# Designing a nanobody against 6-carboxy-5,6,7,8-tetrahydropterin synthase

The target was 6-carboxy-5,6,7,8-tetrahydropterin synthase from Caproiciproducens.

Target sequence: MWNKAYKYTFKLHISHNPVSVSKQSAHFHTIKIILYLQNFNNKFSKYDVIEKIIQNYFKIYEGAYLNETASFYELDPTIENIGRVFYSHLKSIVRENGFELLTLEISETPTRIFSISEKEIF

Starting nanobody: EVQLVESGGGQVETGGSLRLSCQASGSDFEDYLMAWFRQRPGKEREFVATIFLSSGVTTYGSSVKGRFTISRDNAKSTVYLQMNSLKPEDTAVYYCYAQHKASISWGQGTQVTVSS

The predicted pose of the binder on its target:
């Protein structure tokens, strides 16, 4: 069985101070987020719609100091935790629009990428 | 900048229900994440629930999941918190919260008192 998906790439500009026991960082970061989406209906126009919906989701966080946001008020905004929160939200959002989120990749640097996938991907 | 006005607080007996309202003023209401927080006596402010106004996706704090429901009415620019099966430990000041990009706004708070 071929597993076919579209790759969507986003950039998000945030600041954060991850993990209180490590070096404090209040610097602004550009985060790269990559989503692998599978459409379980074949209507072409939905691809433009889903991209806009995902852009509107990220707009909530654009320019934000994540530590003060509701999503990270009690959760340290490490890159891994940011990835987990975004995956959870976006999986629900895209599913309601006829897409499955197969994999989310997130990184602050060119060389270290955190990845979340479904456990049982076919 | 958005302004937030809470209402619906008050006193209720254990096991009772209350519905809080938060009316937002401002443009682009659908672009916001809205939330409720609370501060119990002698405690730090804590997360209760969120709703993404564009998608309707919600999340809940573990202590209120199954008892509280956050909802929205976009036509009235209003978010609600339906609180059922209230317990004395739910006594707190409840704050409305709005987030859009780097802008975060808090309401003034509304007191909820649950008597035994």
């Amino acid at each position: 069985m071929w597993n076919k998906a579209y790759k969507y790439t986003f950039k998000l500009h945030i600041s954060h101070n991850p993990v209180s026991v490590s070096k404090q960082s209040a610097h602004f970061h550009t985060i790269k987020i990559i989503l692998y989406l599978q459409n379980f209906n074949n209507k072409f126009s939905k691809y433009d719609v889903i991209e806009k919906i995902i852009q509107n989701y990220f707009k909530i966080y654009e320019g934000a100091y994540l530590n003060e946001t509701a999503s990270f008020y009690e959760l340290d905004p490490t890159i891994e935790n940011i990835g987990r929160v975004f995956y959870s939200h976006l999986k629900s959002i895209v599913r309601e629009n006829g897409f499955e989120l197969l994999t989310l990749e997130i990184s602050e640097t060119p060389t270290r990428i955190f990845s979340i996938s479904e456990k049982e991907i076919f | 900048e958005v302004q937030l006005v809470e209402s619906g607080g008050g006193q209720v007996e254990t096991g009772g229900s209350l519905r809080l309202s938060c009316q937002a003023s401002g443009s682009d209401f659908e672009d916001y994440l809205m939330a409720w927080f609370r501060q119990r006596p002698g405690k730090e402010r804590e997360f209760v629930a969120t709703i993404f106004l564009s998608s309707g996706v919600t999340t809940y704090g573990s202590s209120v999941k199954g008892r509280f429901t956050i909802s929205r009415d976009n036509a009235k620019s209003t978010v609600y918190l339906q609180m059922n099966s209230l317990k004395p430990e739910d006594t707190a000041v409840y704050y409305c919260y709005a987030q859009h990009k780097a802008s975060i706004s808090w309401g003034q708070g509304t007191q909820v008192t649950v008597s035994s």

The site comprised helical and loop residues from target Tyr57 to Glu74, plus a helical patch around His89 and Ile93. Numbering runs sequentially along each chain, without an antibody scheme. All structures and binding effects here were computed rather than measured. Each round modified the parent sequence, meaning the best design so far, and was compared with it.

## Round 1: A35Y and F52H

The predicted effect of A35Y with F52H on binding was strongly unfavorable. Ala35 in CDR1 had just grazed target Ala70, while Phe52 in CDR2 lay against target Tyr57, Ile60 and His89. The variant could not be placed reliably on the target. Crowding at 35 or added polarity at 52 could have been responsible.

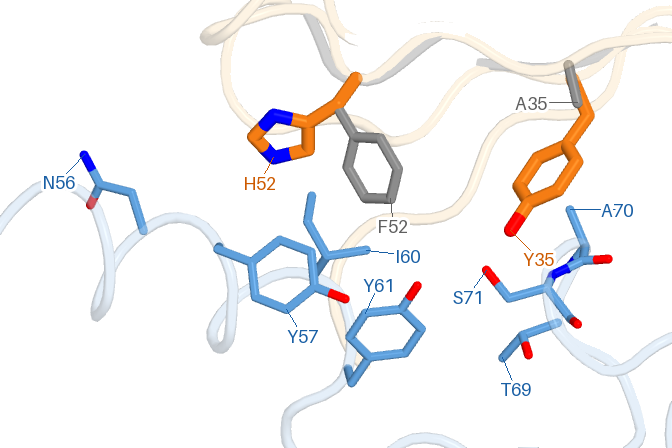
A35Y and F52H overlaid on the parent's pose near target Tyr57, Ile60 and Ala70, with old side chains gray, new ones orange and target residues blue. Throughout, dashed lines are the polar contacts of just the one model drawn; the text follows the consensus of the predictions, so the two can differ.

## Round 2: F52W

According to the model, F52W likely diminished binding greatly. Tryptophan kept all three of phenylalanine's partners, reached target Tyr61 and formed a hydrogen bond with target His89. These gains did not explain the result, although the larger ring may have been hard to accommodate.

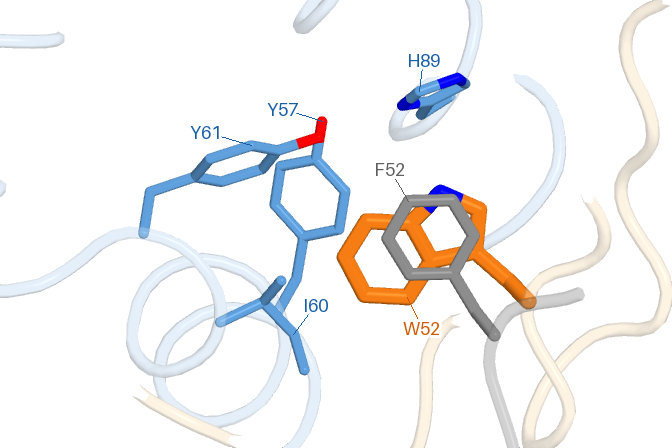
F52W with target Tyr57, Ile60, Tyr61 and His89.

## Round 3: H100Y and K101M

In a word, the prediction for H100Y with K101M was better. In CDR3, His100 had only brushed target Lys59 and Ile60, whereas Tyr100 packed against Lys59. Met101 preserved the Lys59 contact and the backbone hydrogen bond to Ile60 made by Lys101, and also reached target Glu62.

Removing a positive charge beside Lys59 may have helped, as may laying a ring along its hydrocarbon stem. Neither replacement was tested alone, and both entered the parent sequence.

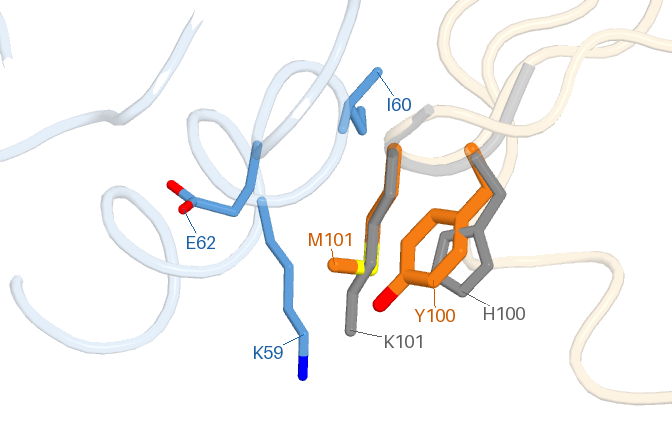
H100Y and K101M with target Lys59, Ile60 and Glu62.

## Round 4: T59M

Introduced into the binder, T59M compromised predicted affinity. Thr59 in CDR2 had scarcely met target His89, and methionine packed against it. Binder Gln99 and Ile104 also gained contacts with target Ile60 and Thr69, respectively. The added contacts left the decline unexplained.

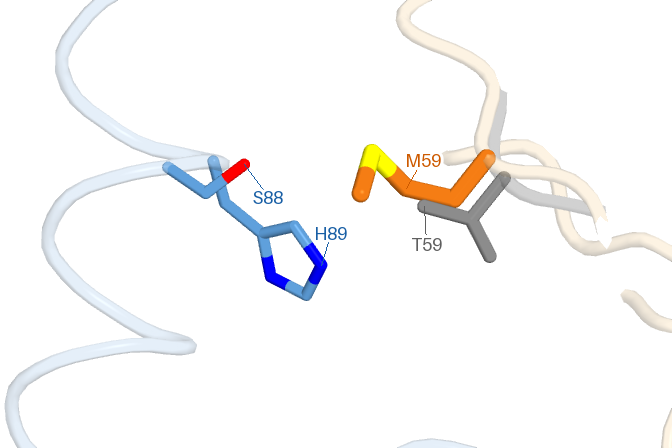
The binder's T59M with target Ser88 and His89.

## Round 5: T50K

T50K seemed to diminish modeled affinity sharply. Thr50 in CDR2 had lightly touched target Ala70, and with lysine no dependable complex emerged. A long, charged side chain probably lacked room or access to water here.

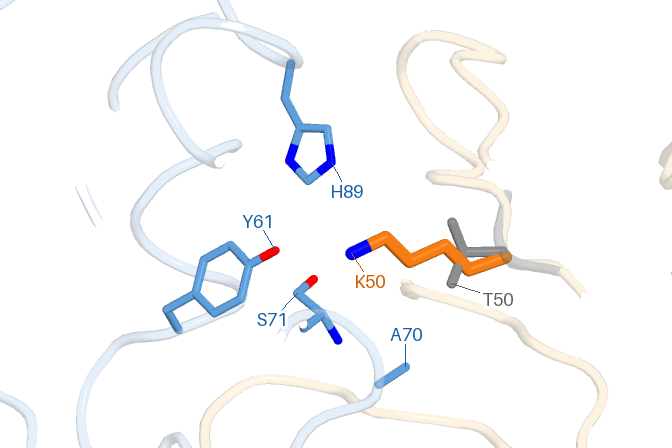
T50K overlaid on the parent's pose near target Tyr61, Ala70, Ser71 and His89.

## Round 6: Q99N

What Q99N did to predicted binding was reduce it severely. Gln99 in CDR3 had formed a hydrogen bond with the backbone of target Ile60 and rested against target Thr69. With asparagine, the binding arrangement became uncertain. The same amide on a stem one carbon shorter may have been unable to reach that backbone.

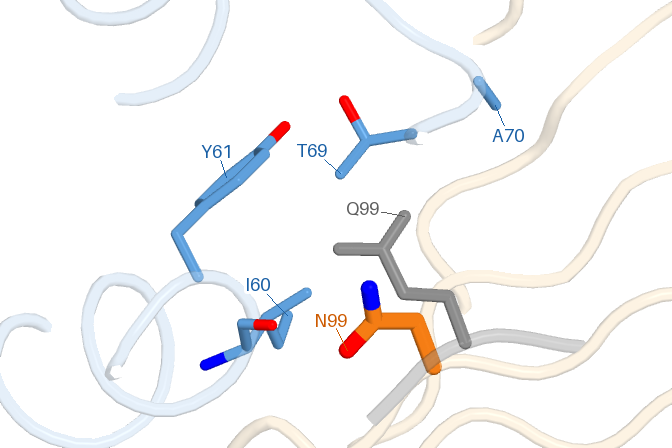
Q99N with target Ile60, Tyr61, Thr69 and Ala70.

## Round 7: A102P

The computed effect of A102P on binding was highly unfavorable. Ala102 in CDR3 had skimmed target Glu62, Gly63 and Ala64, while proline made no consistent contact. Binder Gln99 gained packing with target Ile60, and Met101 with target Tyr61 and Ala64, but Met101 lost its backbone hydrogen bond to Ile60. Proline restricts backbone geometry and may have bent the loop out of register.

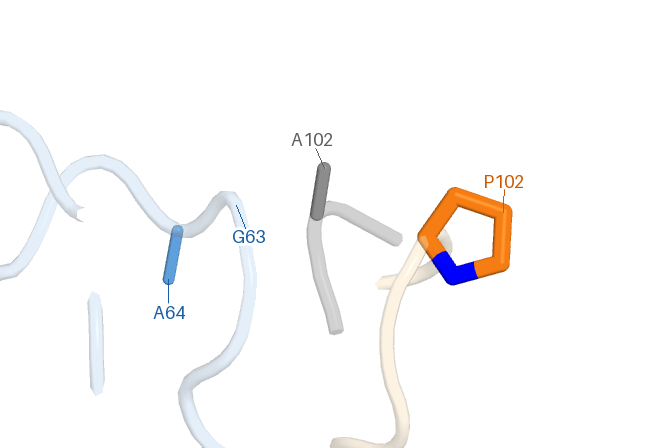
A102P with target Gly63 and Ala64.

## Round 8: F52I

From what the model indicated, F52I likely enhanced binding. Isoleucine retained target Tyr57 and His89 but gave up phenylalanine's contact with Ile60. Meanwhile, binder Val57 gained packing against His89, and Tyr100 against Ile60. A smaller nonpolar side chain may have let its neighbors settle closer, which would also fit the result with tryptophan. Ile52 joined the parent sequence.

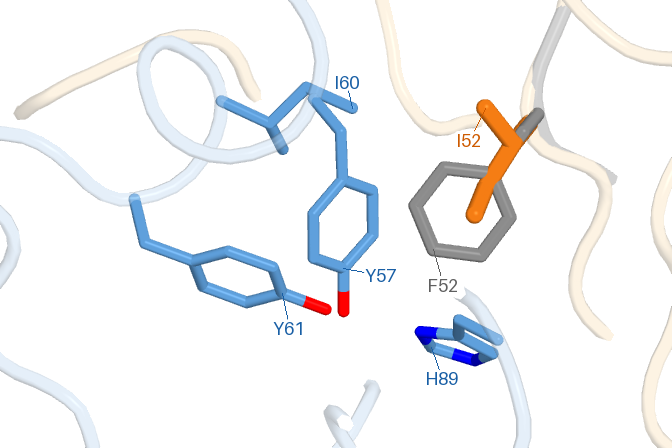
F52I with target Tyr57, Ile60, Tyr61 and His89.

## Round 9: Y97N

Summed up in a word, the prediction for Y97N was neutral. Tyr97 in CDR3 had formed hydrogen bonds with the backbone of target Glu68 and Ala70 and packed against Thr69 and Ala70. Asparagine kept only a faint touch on Ala70. The contacts did not reveal why this cost so little, and the parent kept Tyr97.

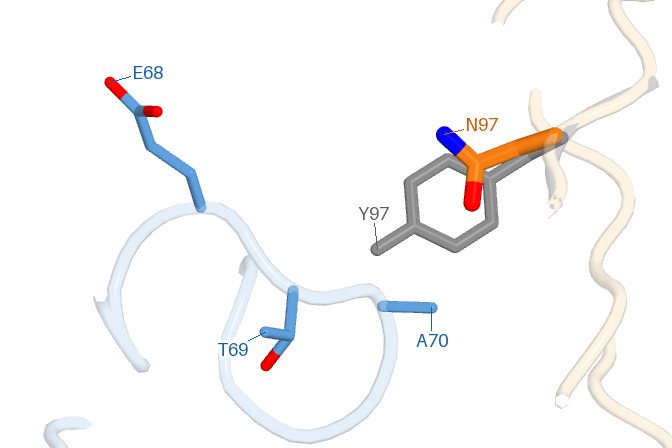
Y97N with target Glu68, Thr69 and Ala70.

## Round 10: Q99F and Y100L

Introduced together, Q99F and Y100L badly compromised predicted affinity. Phe99 packed against target Ile60, Tyr61, Ala64 and Thr69 but could not make glutamine's hydrogen bond. Leu100 merely grazed target Lys59 and Ile60, where tyrosine had packed, and binder Met101 lost target Glu62. The missing hydrogen bond was a plausible cause, consistent with Q99N, but the two replacements could not be separated.

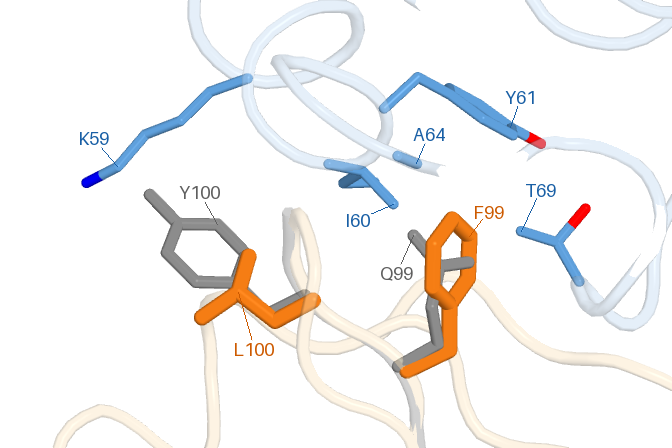
Q99F and Y100L with target Lys59, Ile60, Tyr61, Ala64 and Thr69.

## Round 11: L33F

L33F seemed to weaken computed affinity substantially. Leu33 in CDR1 had rested on target Ile60, and phenylalanine extended to Ala70 and His89 as well. However, binder Val57 lost its contact with His89, and Tyr97 lost its hydrogen bond to the backbone of target Glu68. The ring may have acted as a wedge between the surfaces.

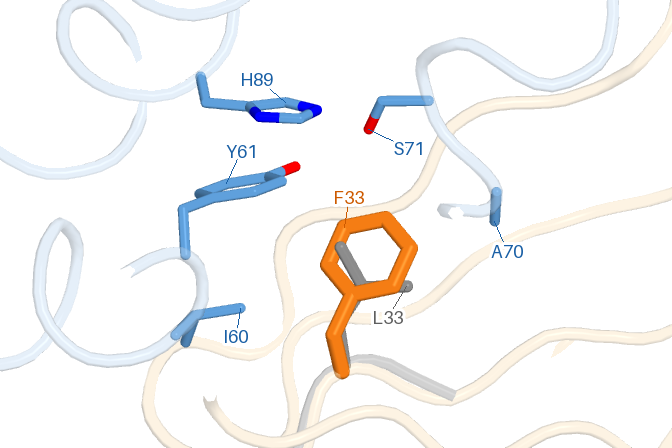
L33F with target Ile60, Tyr61, Ala70, Ser71 and His89.

## Round 12: D31E

What D31E did to predicted binding was essentially nothing. Asp31 in CDR1 had formed a salt bridge with target Lys59 in the starting design, but in this parent it only brushed target Ile60. Glutamate did likewise, suggesting that extra length mattered little at this peripheral position. Asp31 stayed.

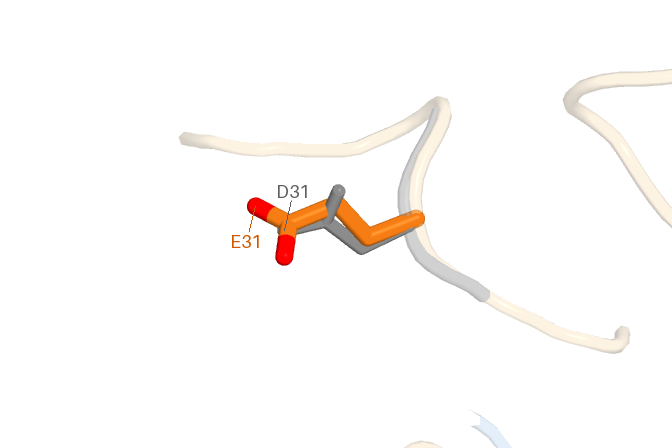
D31E, with no target residue near enough to be drawn.

## Round 13: Q99T

The modeled effect of Q99T on binding was strongly unfavorable. Gln99 had linked the backbone of target Ile60 with Thr69, and the threonine variant found no convincing orientation. Like asparagine, threonine can donate a hydrogen bond but is short, so polarity without reach appeared insufficient.

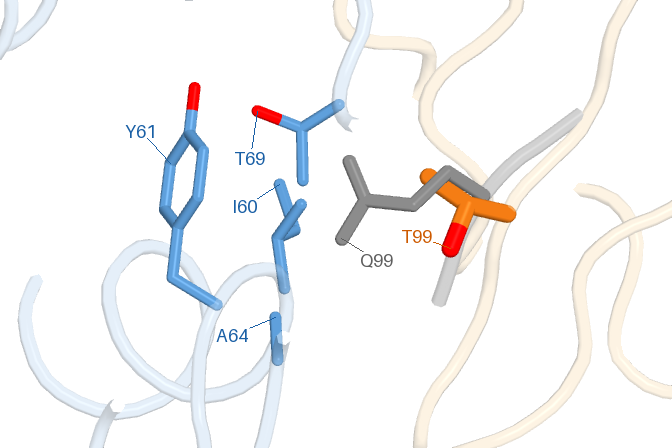
Q99T overlaid on the parent's pose near target Ile60, Tyr61, Ala64 and Thr69.

## Round 14: I52Y and I104L

According to the model, I52Y with I104L likely diminished binding greatly. Tyr52 kept isoleucine's contacts with target Tyr57 and His89, added Ile60, and formed hydrogen bonds with Tyr61 and His89. Binder Val57, however, lost His89. In CDR3, Leu104 packed against target Glu68 as isoleucine had. Excess bulk at 52 would echo F52W, though a contribution from I104L could not be excluded.

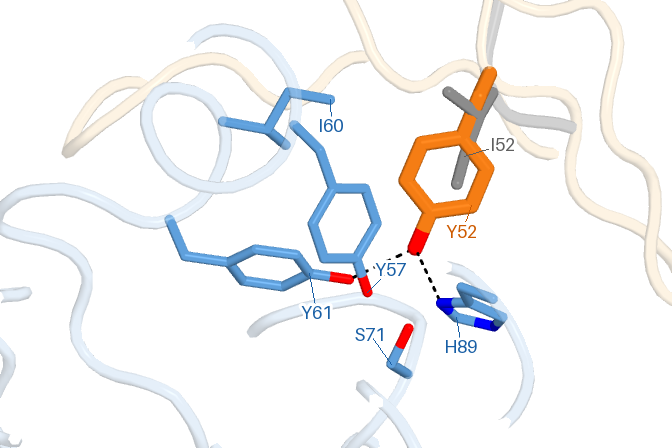
I52Y with target Tyr57, Ile60, Tyr61, Ser71 and His89.

## Round 15: A35S and I104V

In a word, the prediction for A35S with I104V was worse. Ser35 grazed target Ala70 just as alanine had, while Val104 largely lost isoleucine's packing against target Glu68. The shorter side chain at 104 offered the visible explanation, but a poorly hydrated hydroxyl at 35 might also have contributed.

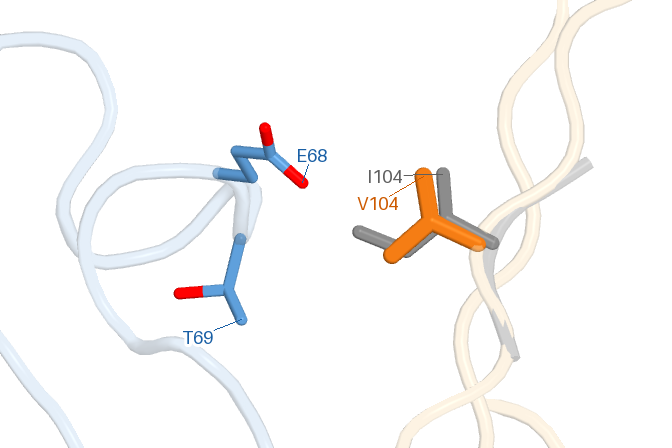
I104V with target Glu68 and Thr69.

## Round 16: L33D

Introduced into the binder, L33D severely compromised predicted affinity. Leucine had covered target Ile60, whereas the aspartate variant yielded no trustworthy complex. A carboxylate is costly to bury against hydrocarbon. Together with L33F, this suggested that position 33 needed both nonpolar character and moderate size.

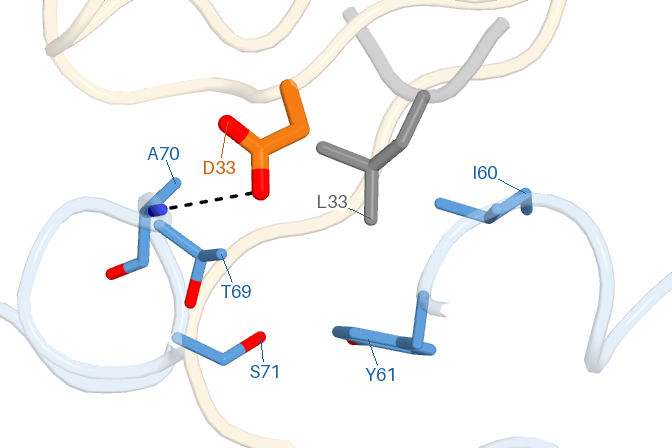
L33D near target Ile60, Tyr61, Thr69, Ala70 and Ser71.

## The resulting design

The best design came from round 8 and carried F52I, H100Y and K101M. It was predicted to bind far better than the starting nanobody, with a confidently modeled interface.

Final sequence: EVQLVESGGGQVETGGSLRLSCQASGSDFEDYLMAWFRQRPGKEREFVATIILSSGVTTYGSSVKGRFTISRDNAKSTVYLQMNSLKPEDTAVYYCYAQYMASISWGQGTQVTVSS

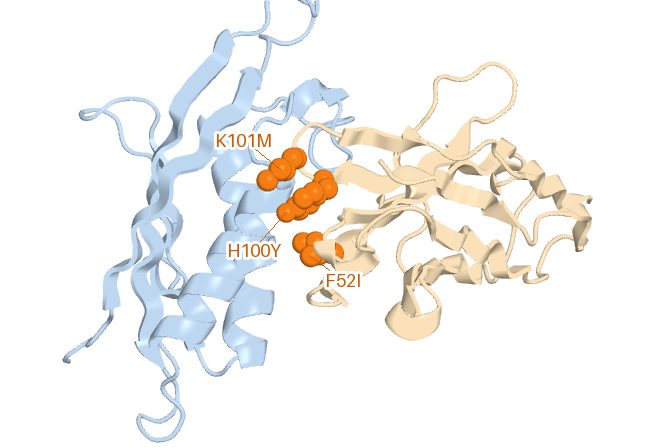
The final complex, with the target pale blue, the binder pale orange and the side chains changed from the start as orange spheres.

## What the target wants from a binder

The predictions favored an interface organized around target Ile60. Binder Leu33 supplied a medium nonpolar side chain against it, Gln99 an amide long enough to reach its backbone, and Met101 a backbone hydrogen bond. Aromatic Tyr100 and uncharged Met101 were favored as a pair beside target Lys59. Against target Tyr57 and His89, the preference was for compact, nonpolar Ile52.

Binder Ile104 against target Glu68 was tentatively worth keeping, whereas Tyr97 appeared replaceable by asparagine. Binder Phe37, Phe47, Ser55 and Val57 also contacted the target but went untested, as did binder Glu46, which sat near the like charge of target Glu74.

The predictions argued against large rings at binder positions 33 and 52, aspartate at 33, lysine at 50, methionine at 59, short side chains at 99 and proline at 102. Overall, they favored a snug fit that preserved the hydrogen bonds to the Ile60 backbone over simply adding contacts.